Student: The target is single-stranded DNA-binding protein from Bacteria candidate phyla: MAKGFNKVILMGNLTRDVEVRTTASGQSVANFSLAVNRSWRGQDGQQQDQTSFINCVAWGKVGDIIAQYVRKGSPLLVSGRLDQRSYQDKDGNKRSAVEVVVEDFNFVGGGRSDDPSLSAPSSNQSTNNKSQDVVVEDIDDKPIDLSEIPF

The starting minibinder is: SPGFPAYVLVLNPDNLEEKRKEALKYAKKNYGDIKFDIDDFLSKDEKKRKKAAKEAAKQFGVPEDLILRVLEKYEPEYRLFILFMLADYYRQNQ

Predicted starting complex, target first:
């Protein structure tokens, strides 16, 4: 019954584009991996480098925003909690995997975080069509605008 | 070996003070004595936080607006850790 509490904070670069899936219940889940590089000098004076790959999962709106604005190589500050899962592999062996369940994130590094990445890649957007009469308000069509998020 | 900031920082109530001391020691070694008021940086008073954030940005080479966004989002116990992680990022990627 002991409740382990942890807060994980990490900073790294995406190893590939974010993978977004929809669960059977219709909820979005985003999966990505961060490369976290560490350099130090060993006791013998030689430069040492280590890269760790940290798997992250982000549910719902948080995951959708991340997937919309980051690409392979993008820097990202992530905070959340560790989640360890047990599973069987193809050979029936028991295995475990550790992931960071994202609770919060911050974009880091260069560039305006706002509209430029939303508008720049879409050049084939057709002119708007007539609105559907049965739809009174279509707020879900708009991509999430990071400038409206208070962080 | 490199202690703090680590690439993945796992914090809990039992290790928080020890990790905070390690982070301050790391920051002193790599960035010198802290030149902002830590109590202001951790304060609930927005004016004090803004003043401290401006000084922290200058010392650590982290954009002030990013520091302010982090201070708005994170509880005081995490703020120094995040500042020093960001400082290392900008130092390595300038």
């Amino acid at each position: 019954m002991a409740k382990g509490f942890n807060k994980v904070i990490l900073m790294g670069n995406l190893t590939r584009d974010v993978e977004v899936r929809t669960t059977a219940s219709g909820q979005s889940v985003a999966n990505f991996s961060l490369a976290v590089n560490r350099s130090w000098r060993g006791q013998d004076g030689q430069q040492q480098d280590q890269t760790s790959f940290i798997n992250c999962v982000a549910w719902g709106k948080v995951g959708d925003i991340i997937a919309q604005y980051v690409r392979k190589g993008s820097p990202l500050l992530v905070s959340g909690r560790l989640d360890q899962r047990s599973y069987q592999d193809k050979d029936g062996n028991k295995r475990s995997a550790v992931e960071v369940v994202v609770e919060d994130f911050n974009f880091v590094g260069g560039g305006r975080s706002d509209d430029p990445s939303l508008s720049a890649p879409s050049s084939n957007q057709s002119t708007n069509n007539k609105s559907q009469d049965v739809v009174v308000e279509d707020i879900d069509d708009k991509p999430i605008d990071l400038s409206e998020i208070p962080f | 070996s490199p202690g703090f900031p680590a690439y993945v920082l796992v914090l809990n109530p039992d290790n928080l003070e020890e990790k905070r001391k390690e982070a301050l020691k790391y920051a002193k070694k790599n960035y010198g004595d802290i030149k902002f008021d830590i109590d202001d940086f951790l304060s609930k008073d927005e004016k004090k936080r803004k003043k401290a954030a401006k000084e922290a940005a200058k010392q650590f080479g982290v954009p002030e607006d990013l520091i302010l966004r982090v201070l708005e989002k994170y509880e005081p116990e995490y703020r120094l850790f995040i500042l020093f992680m960001l400082a290392d990022y900008y130092r390595q990627n300038q």

Tutor: Every structure and binding outcome here is a computer prediction, not a measurement.

Student: Suppose the binder gets asparagine in place of Pro2, methionine in place of Arg69 and leucine in place of Tyr74. The first two only graze the target; Tyr74 hydrogen-bonds to its Ser79 and lies against its Asp104. An upgrade?

Tutor: No, a large predicted downgrade, with no reliable docking. Leucine lacks tyrosine's hydroxyl, which may matter, but three mutations share the blame.

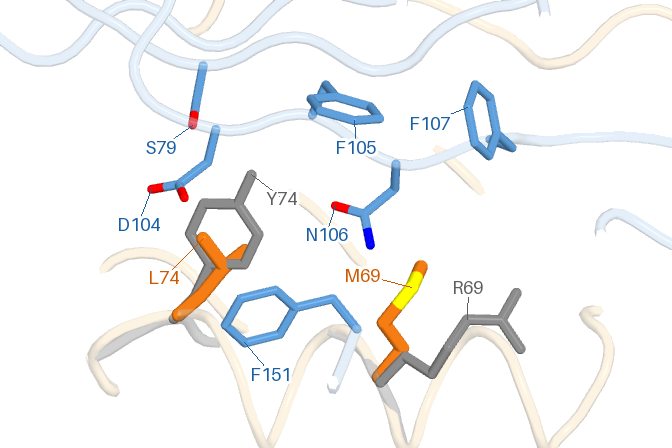
Leu74 and Met69 overlaid on the baseline pose near target Ser79, Asp104 and Asn106, with old side chains gray, new ones orange and target residues blue. The close-ups each come from a single predicted structure, whose polar contacts are dashed; the text follows the consensus of the predictions, so the two can differ.

Student: Binder Leu66 brushes target Phe107 and Val108, and Val70 brushes target Asn106. Do serine and asparagine in their respective places improve or worsen binding?

Tutor: They worsen predicted binding greatly. The binder shifts, with Asn70 against target Asn106 and Ser66 disengaged. These helix positions may need hydrophobic side chains.

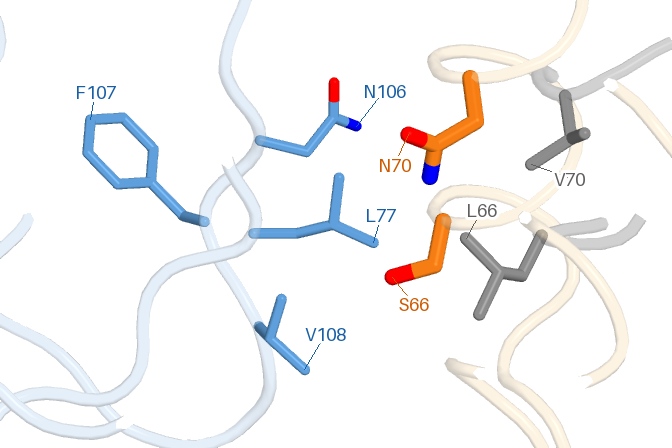
Ser66 and Asn70 with target Asn106, Phe107 and Val108.

Student: I'm considering aspartate in place of Asn12, which skims target Phe5, and glutamate in place of Asp88, which has no steady partner. Better or worse?

Tutor: Worse; predicted binding drops. The pose moves, Asp12 loses touch and Glu88 just reaches target Ser39. Perhaps a charge suits the aromatic neighbor poorly.

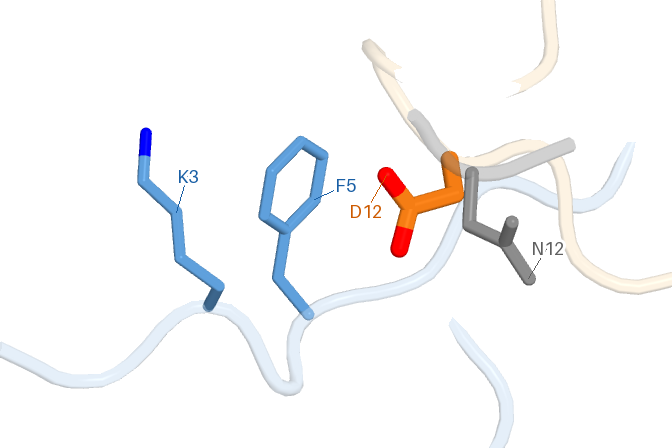
Asp12 with target Lys3 and Phe5.

Student: Evaluate phenylalanine in place of Arg69, which grazes target Asn106 and Phe107, with isoleucine in place of the noncontacting Glu72.

Tutor: It probably underperforms the baseline. Neither new side chain finds a steady partner, so the mutant seemingly exposes greasy surface for no return.

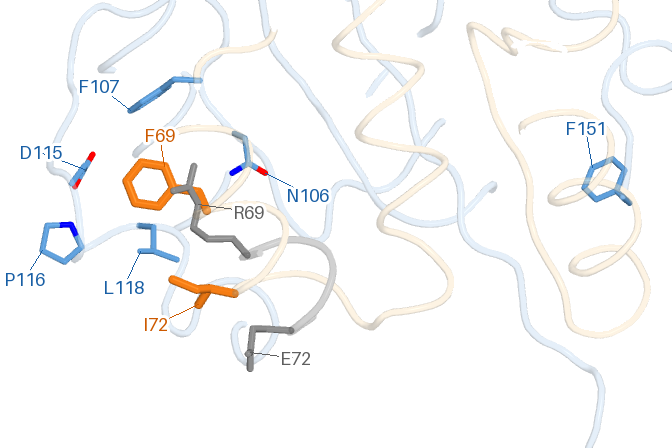
Phe69 and Ile72 with target Asn106 and Phe107.

Student: Take tryptophan in place of Leu11, arginine in place of Glu72 and alanine in place of Leu86. Leu11 pairs backbones with target Lys7, and Leu86 rests on target Val108. A downgrade?

Tutor: Yes, a large predicted downgrade, without a dependable pose. Tryptophan might crowd the strand pairing, or alanine leave a hydrophobic gap.

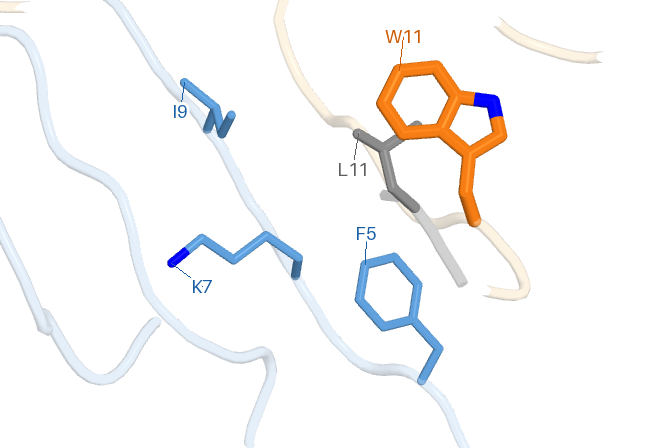
Trp11 with target Phe5, Lys7 and Ile9.

Student: How does arginine in place of Leu66 look, with phenylalanine in place of Tyr89? Leu66 makes only glancing contact, while Tyr89 covers target Met11, Pro75, Val108 and Gly109.

Tutor: Poor; modelled binding deteriorates. Phe89 keeps those partners and Arg66 hydrogen-bonds to target Phe107's backbone, but binder Tyr90 leaves target Val108. The new bond may not repay the lost packing or hydroxyl.

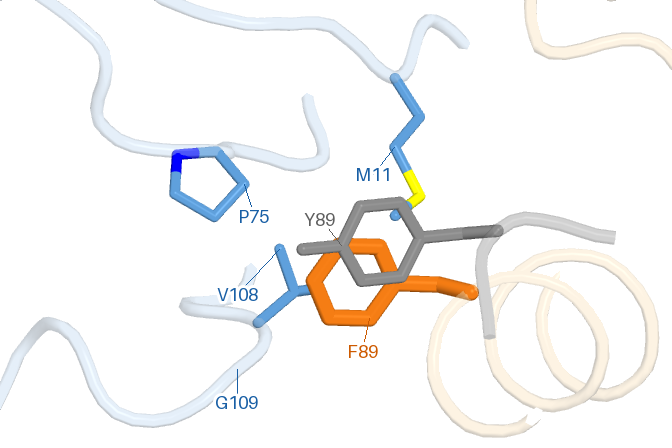
Phe89 with target Met11, Pro75, Val108 and Gly109.

Student: Suppose we put isoleucine in place of Leu9, whose backbone pairs with target Ile9, and leucine in place of Tyr74, target Ser79's partner. An upgrade?

Tutor: No, a steep predicted downgrade, with no convincing pose. Leu74 recurs from the first mutant, making it a suspect, though it never appears alone.

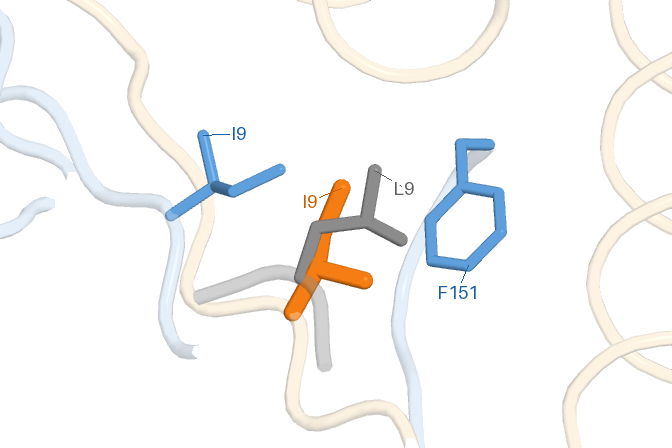
Binder Ile9 with target Ile9 and Phe151.

Student: What about isoleucine in place of both Arg69 and Leu86, plus lysine in place of Tyr78? Arg69 grazes the target, Leu86 meets its Val108, and Tyr78 lies across its Lys7 and Ile9.

Tutor: That worsens predicted binding greatly, leaving the docking uncertain. Lys78 would replace a packing ring with a positive charge beside target Lys7, plausibly contributing.

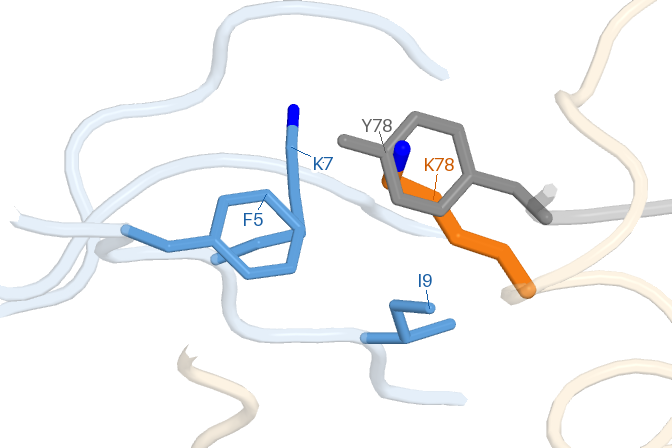
Lys78 with target Phe5, Lys7 and Ile9.

Student: I'm weighing phenylalanine in place of both Tyr7, which leans on target Arg38, and Leu11, target Lys7's backbone partner. Better or worse?

Tutor: Much worse by prediction, with no trustworthy pose. As with tryptophan, a ring at position 11 may be awkward, but the lost hydroxyl could also matter.

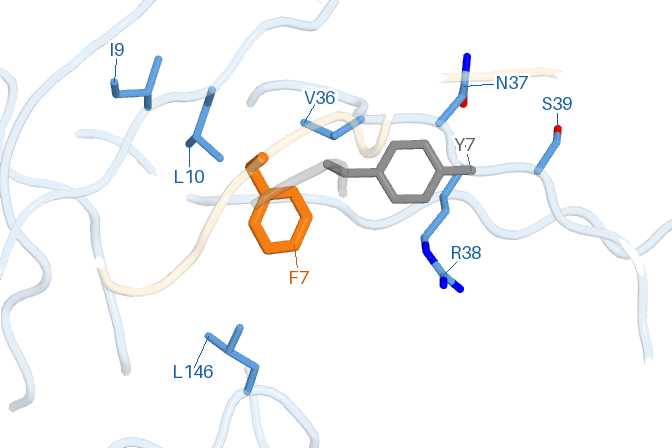
Phe7 with target Val36, Arg38 and Ser39.

Student: Evaluate glutamine in place of Val10, which touches target Leu82, with glutamate in place of Tyr78, over target Lys7 and Ile9.

Tutor: It probably underperforms the baseline. Glu78 forms a salt bridge with target Lys7, but Gln10 merely brushes that lysine, and binder Leu9 loses its backbone pairing. The charge pair apparently cannot offset a loosened strand.

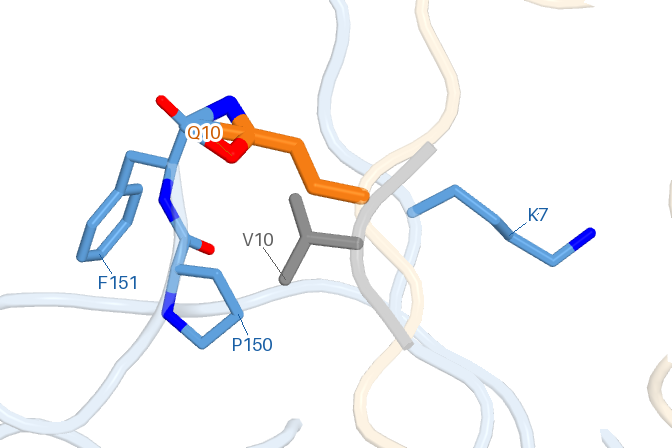
Gln10 with target Lys7, Pro150 and Phe151, the old binder overlaid on the new pose.

Student: Is isoleucine in place of Val8, with serine in place of Tyr89, a downgrade? Binder Val8 sits against target Leu10 and Ile54; Tyr89 spans the patch around target Met11.

Tutor: Yes, a predicted downgrade. The pose shifts and Ile8 adds target Val36, but Ser89 keeps only target Met11. Losing the ring's broad coverage likely outweighs the gain.

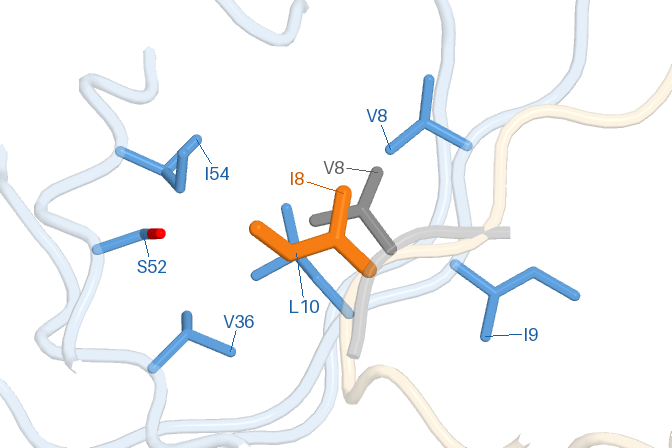
Binder Ile8 with target Leu10, Val36 and Ile54.

Student: How do alanine in place of Val8, isoleucine in place of Asn12 and valine in place of Tyr78 look? The originals touch target Leu10 and Ile54, Phe5 faintly, and Lys7 and Ile9, respectively.

Tutor: Very poor; predicted binding deteriorates sharply and no clear pose emerges. Shrinking two packing side chains may remove too much contact surface.

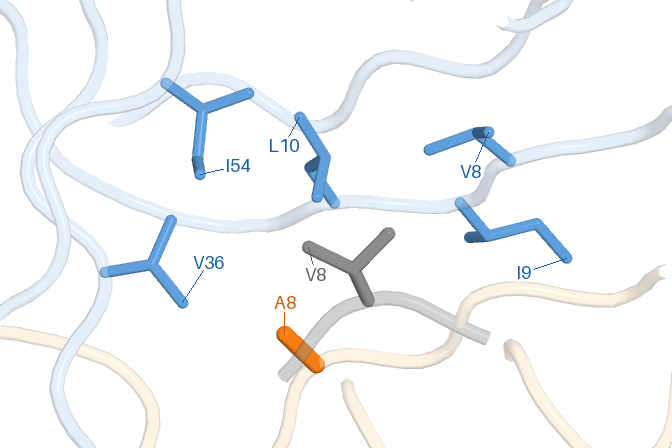
Binder Ala8 with target Leu10, Val36 and Ile54.

Student: Suppose we use leucine in place of Val8, against target Leu10 and Ile54, and serine in place of Arg69, grazing target Asn106 and Phe107. An upgrade?

Tutor: Yes, a predicted upgrade, and the new baseline. Leu8 keeps only target Leu10, while Ser69 hydrogen-bonds to target Asn106. Binder Tyr7 and Leu86 gain target Met11, though Tyr74 loses its hydrogen bond. A short polar group may suit the asparagine, but either mutation could be responsible.

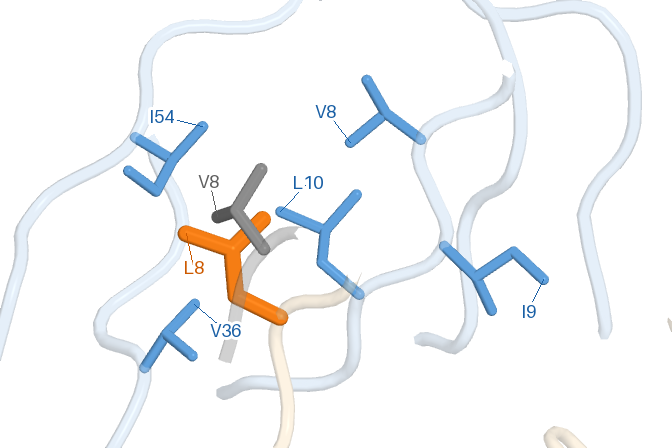
Binder Leu8 with target Ile9, Leu10 and Ile54.

Student: Binder Tyr7 now packs and pairs backbones with target Met11. Does serine in its place, with proline in place of Glu17 and glutamate in place of Asp40, both noncontacting, improve or worsen binding?

Tutor: It improves predicted binding, so all three carry forward. Ser7 touches the target only lightly, and the strand slides: binder Ala6 and Leu8 now pair with target Met11 and Ile9, while binder Leu9 and Leu11 lose their pairings. Removing the ring may permit this alignment.

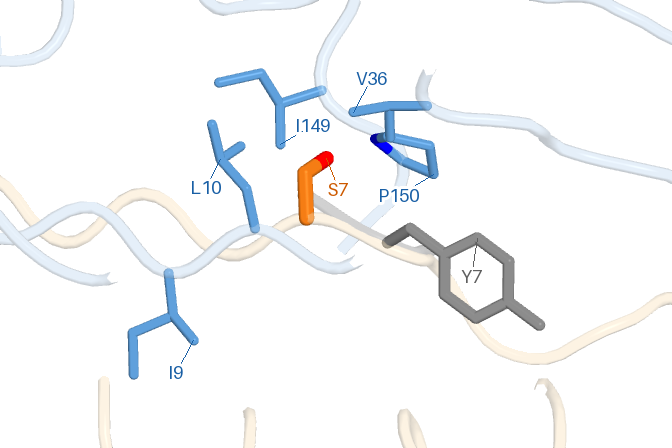
Ser7 with target Ile9, Leu10 and Pro150, the old binder overlaid on the new pose.

Student: I might order serine in place of Asp37 with methionine in place of Phe84. Neither original steadily touches the target. Better or worse?

Tutor: Better; predicted binding improves, and this becomes the baseline. Neither replacement makes steady contact, so the cause is unclear. Elsewhere, binder Ser7 hydrogen-bonds to target Pro150's backbone and Leu9 gains target Phe151.

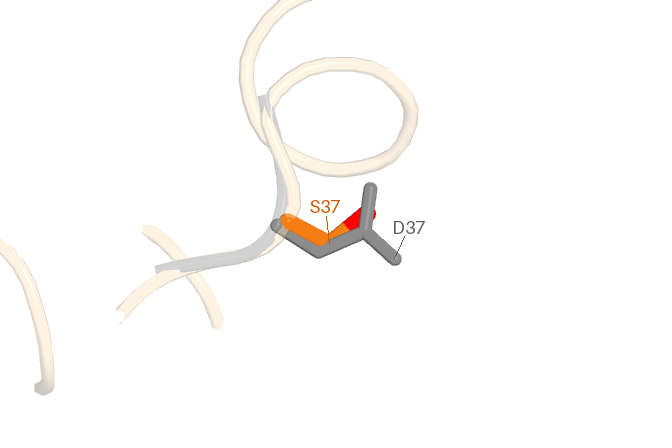
Binder Ser37, with the old binder overlaid on the new pose and no target residue close enough to draw.

Student: Evaluate methionine in place of Leu9, now against target Leu82 and Phe151, with phenylalanine in place of Tyr74, again hydrogen-bonded to target Ser79.

Tutor: It probably underperforms the baseline by far. The binder shifts and Met9 moves to target Val8. Phe74 still packs but cannot make the hydrogen bond, and binder Ser7 and Tyr89 lose theirs to target Pro150 and Asn13. The hydroxyl may help hold the pose, though Met9 confounds that.

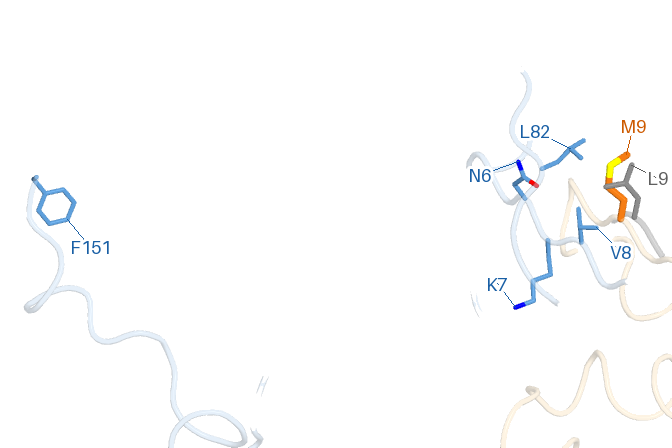
Binder Met9 with target Val8, Leu82 and Phe151.

Student: Is tyrosine in place of that same Leu9, with phenylalanine in place of Tyr78, over target Lys7 and Ile9, a downgrade?

Tutor: No, essentially a lateral move in the prediction, so the baseline stays. Tyr9 switches to target Val8 and Ile149, and Phe78 adds target Phe5, while binder Ser7 loses its hydrogen bond. Gains and losses may cancel.

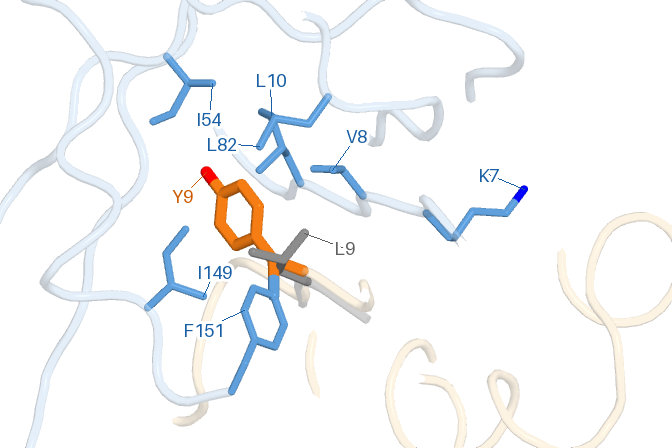
Binder Tyr9 with target Val8, Leu82 and Ile149.

Student: How do isoleucine in place of Leu11, methionine in place of Ser69 and histidine in place of Asn93 look? Leu11 rests on target Asn6, Ser69 hydrogen-bonds to target Asn106, and Asn93 is free.

Tutor: Very poor; modelled binding falls sharply. Ile11 only skims target Phe5, Met69 loses the hydrogen bond, and the shifted binder's Ala6 unpairs from target Met11. Both the strand and the helix seem to lose anchors.

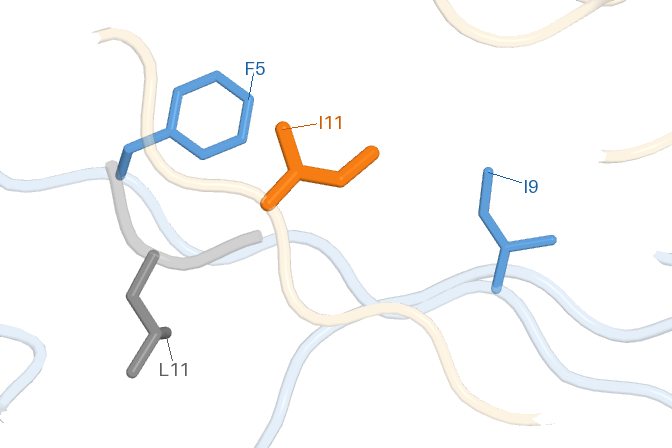
Binder Ile11 with target Phe5 and Ile9, the old binder overlaid on the new pose.

Student: Which design comes out best?

Tutor: The one carrying Ser7, Leu8, Pro17, Ser37, Glu40, Ser69 and Met84, predicted to bind far better than the start: SPGFPASLLVLNPDNLPEKRKEALKYAKKNYGDIKFSIDEFLSKDEKKRKKAAKEAAKQFGVPEDLILSVLEKYEPEYRLFILMMLADYYRQNQ

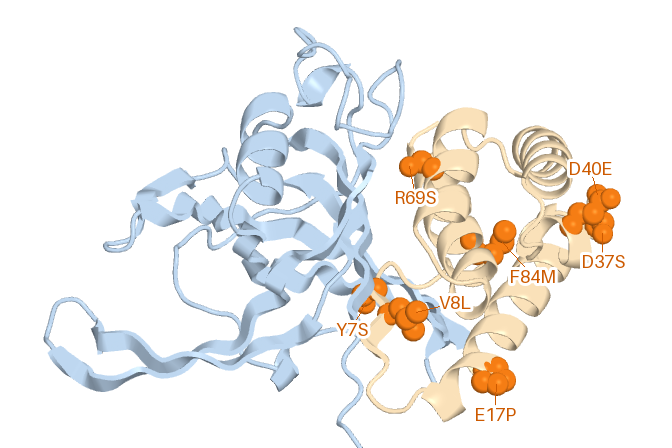
The final complex, with the target pale blue, the binder pale orange and the changed side chains as orange spheres.

Student: What does this target want from a binder?

Tutor: The predictions favor a strand whose backbone at positions 6, 8 and 10 pairs with target Met11, Ile9 and Lys7, with a small serine at 7 and leucines at 8 and 11. Alongside it, they favor hydrophobic cover for target Ile9, Met11, Leu77 and Val108, supplied by a ring at binder position 78, Ile82, Met85, Leu86, Tyr89, Tyr90 and Leu66. Binder Ser69, Lys73 and Tyr74 provide polar partners for target Asn106, Asp104 and Ser79.

They disfavor replacing Tyr74 or Leu11, putting hydrophobic residues at 69, and trading the rings at 78 and 89 for small or charged side chains. Since mutations always come in groups here, each preference is an inference.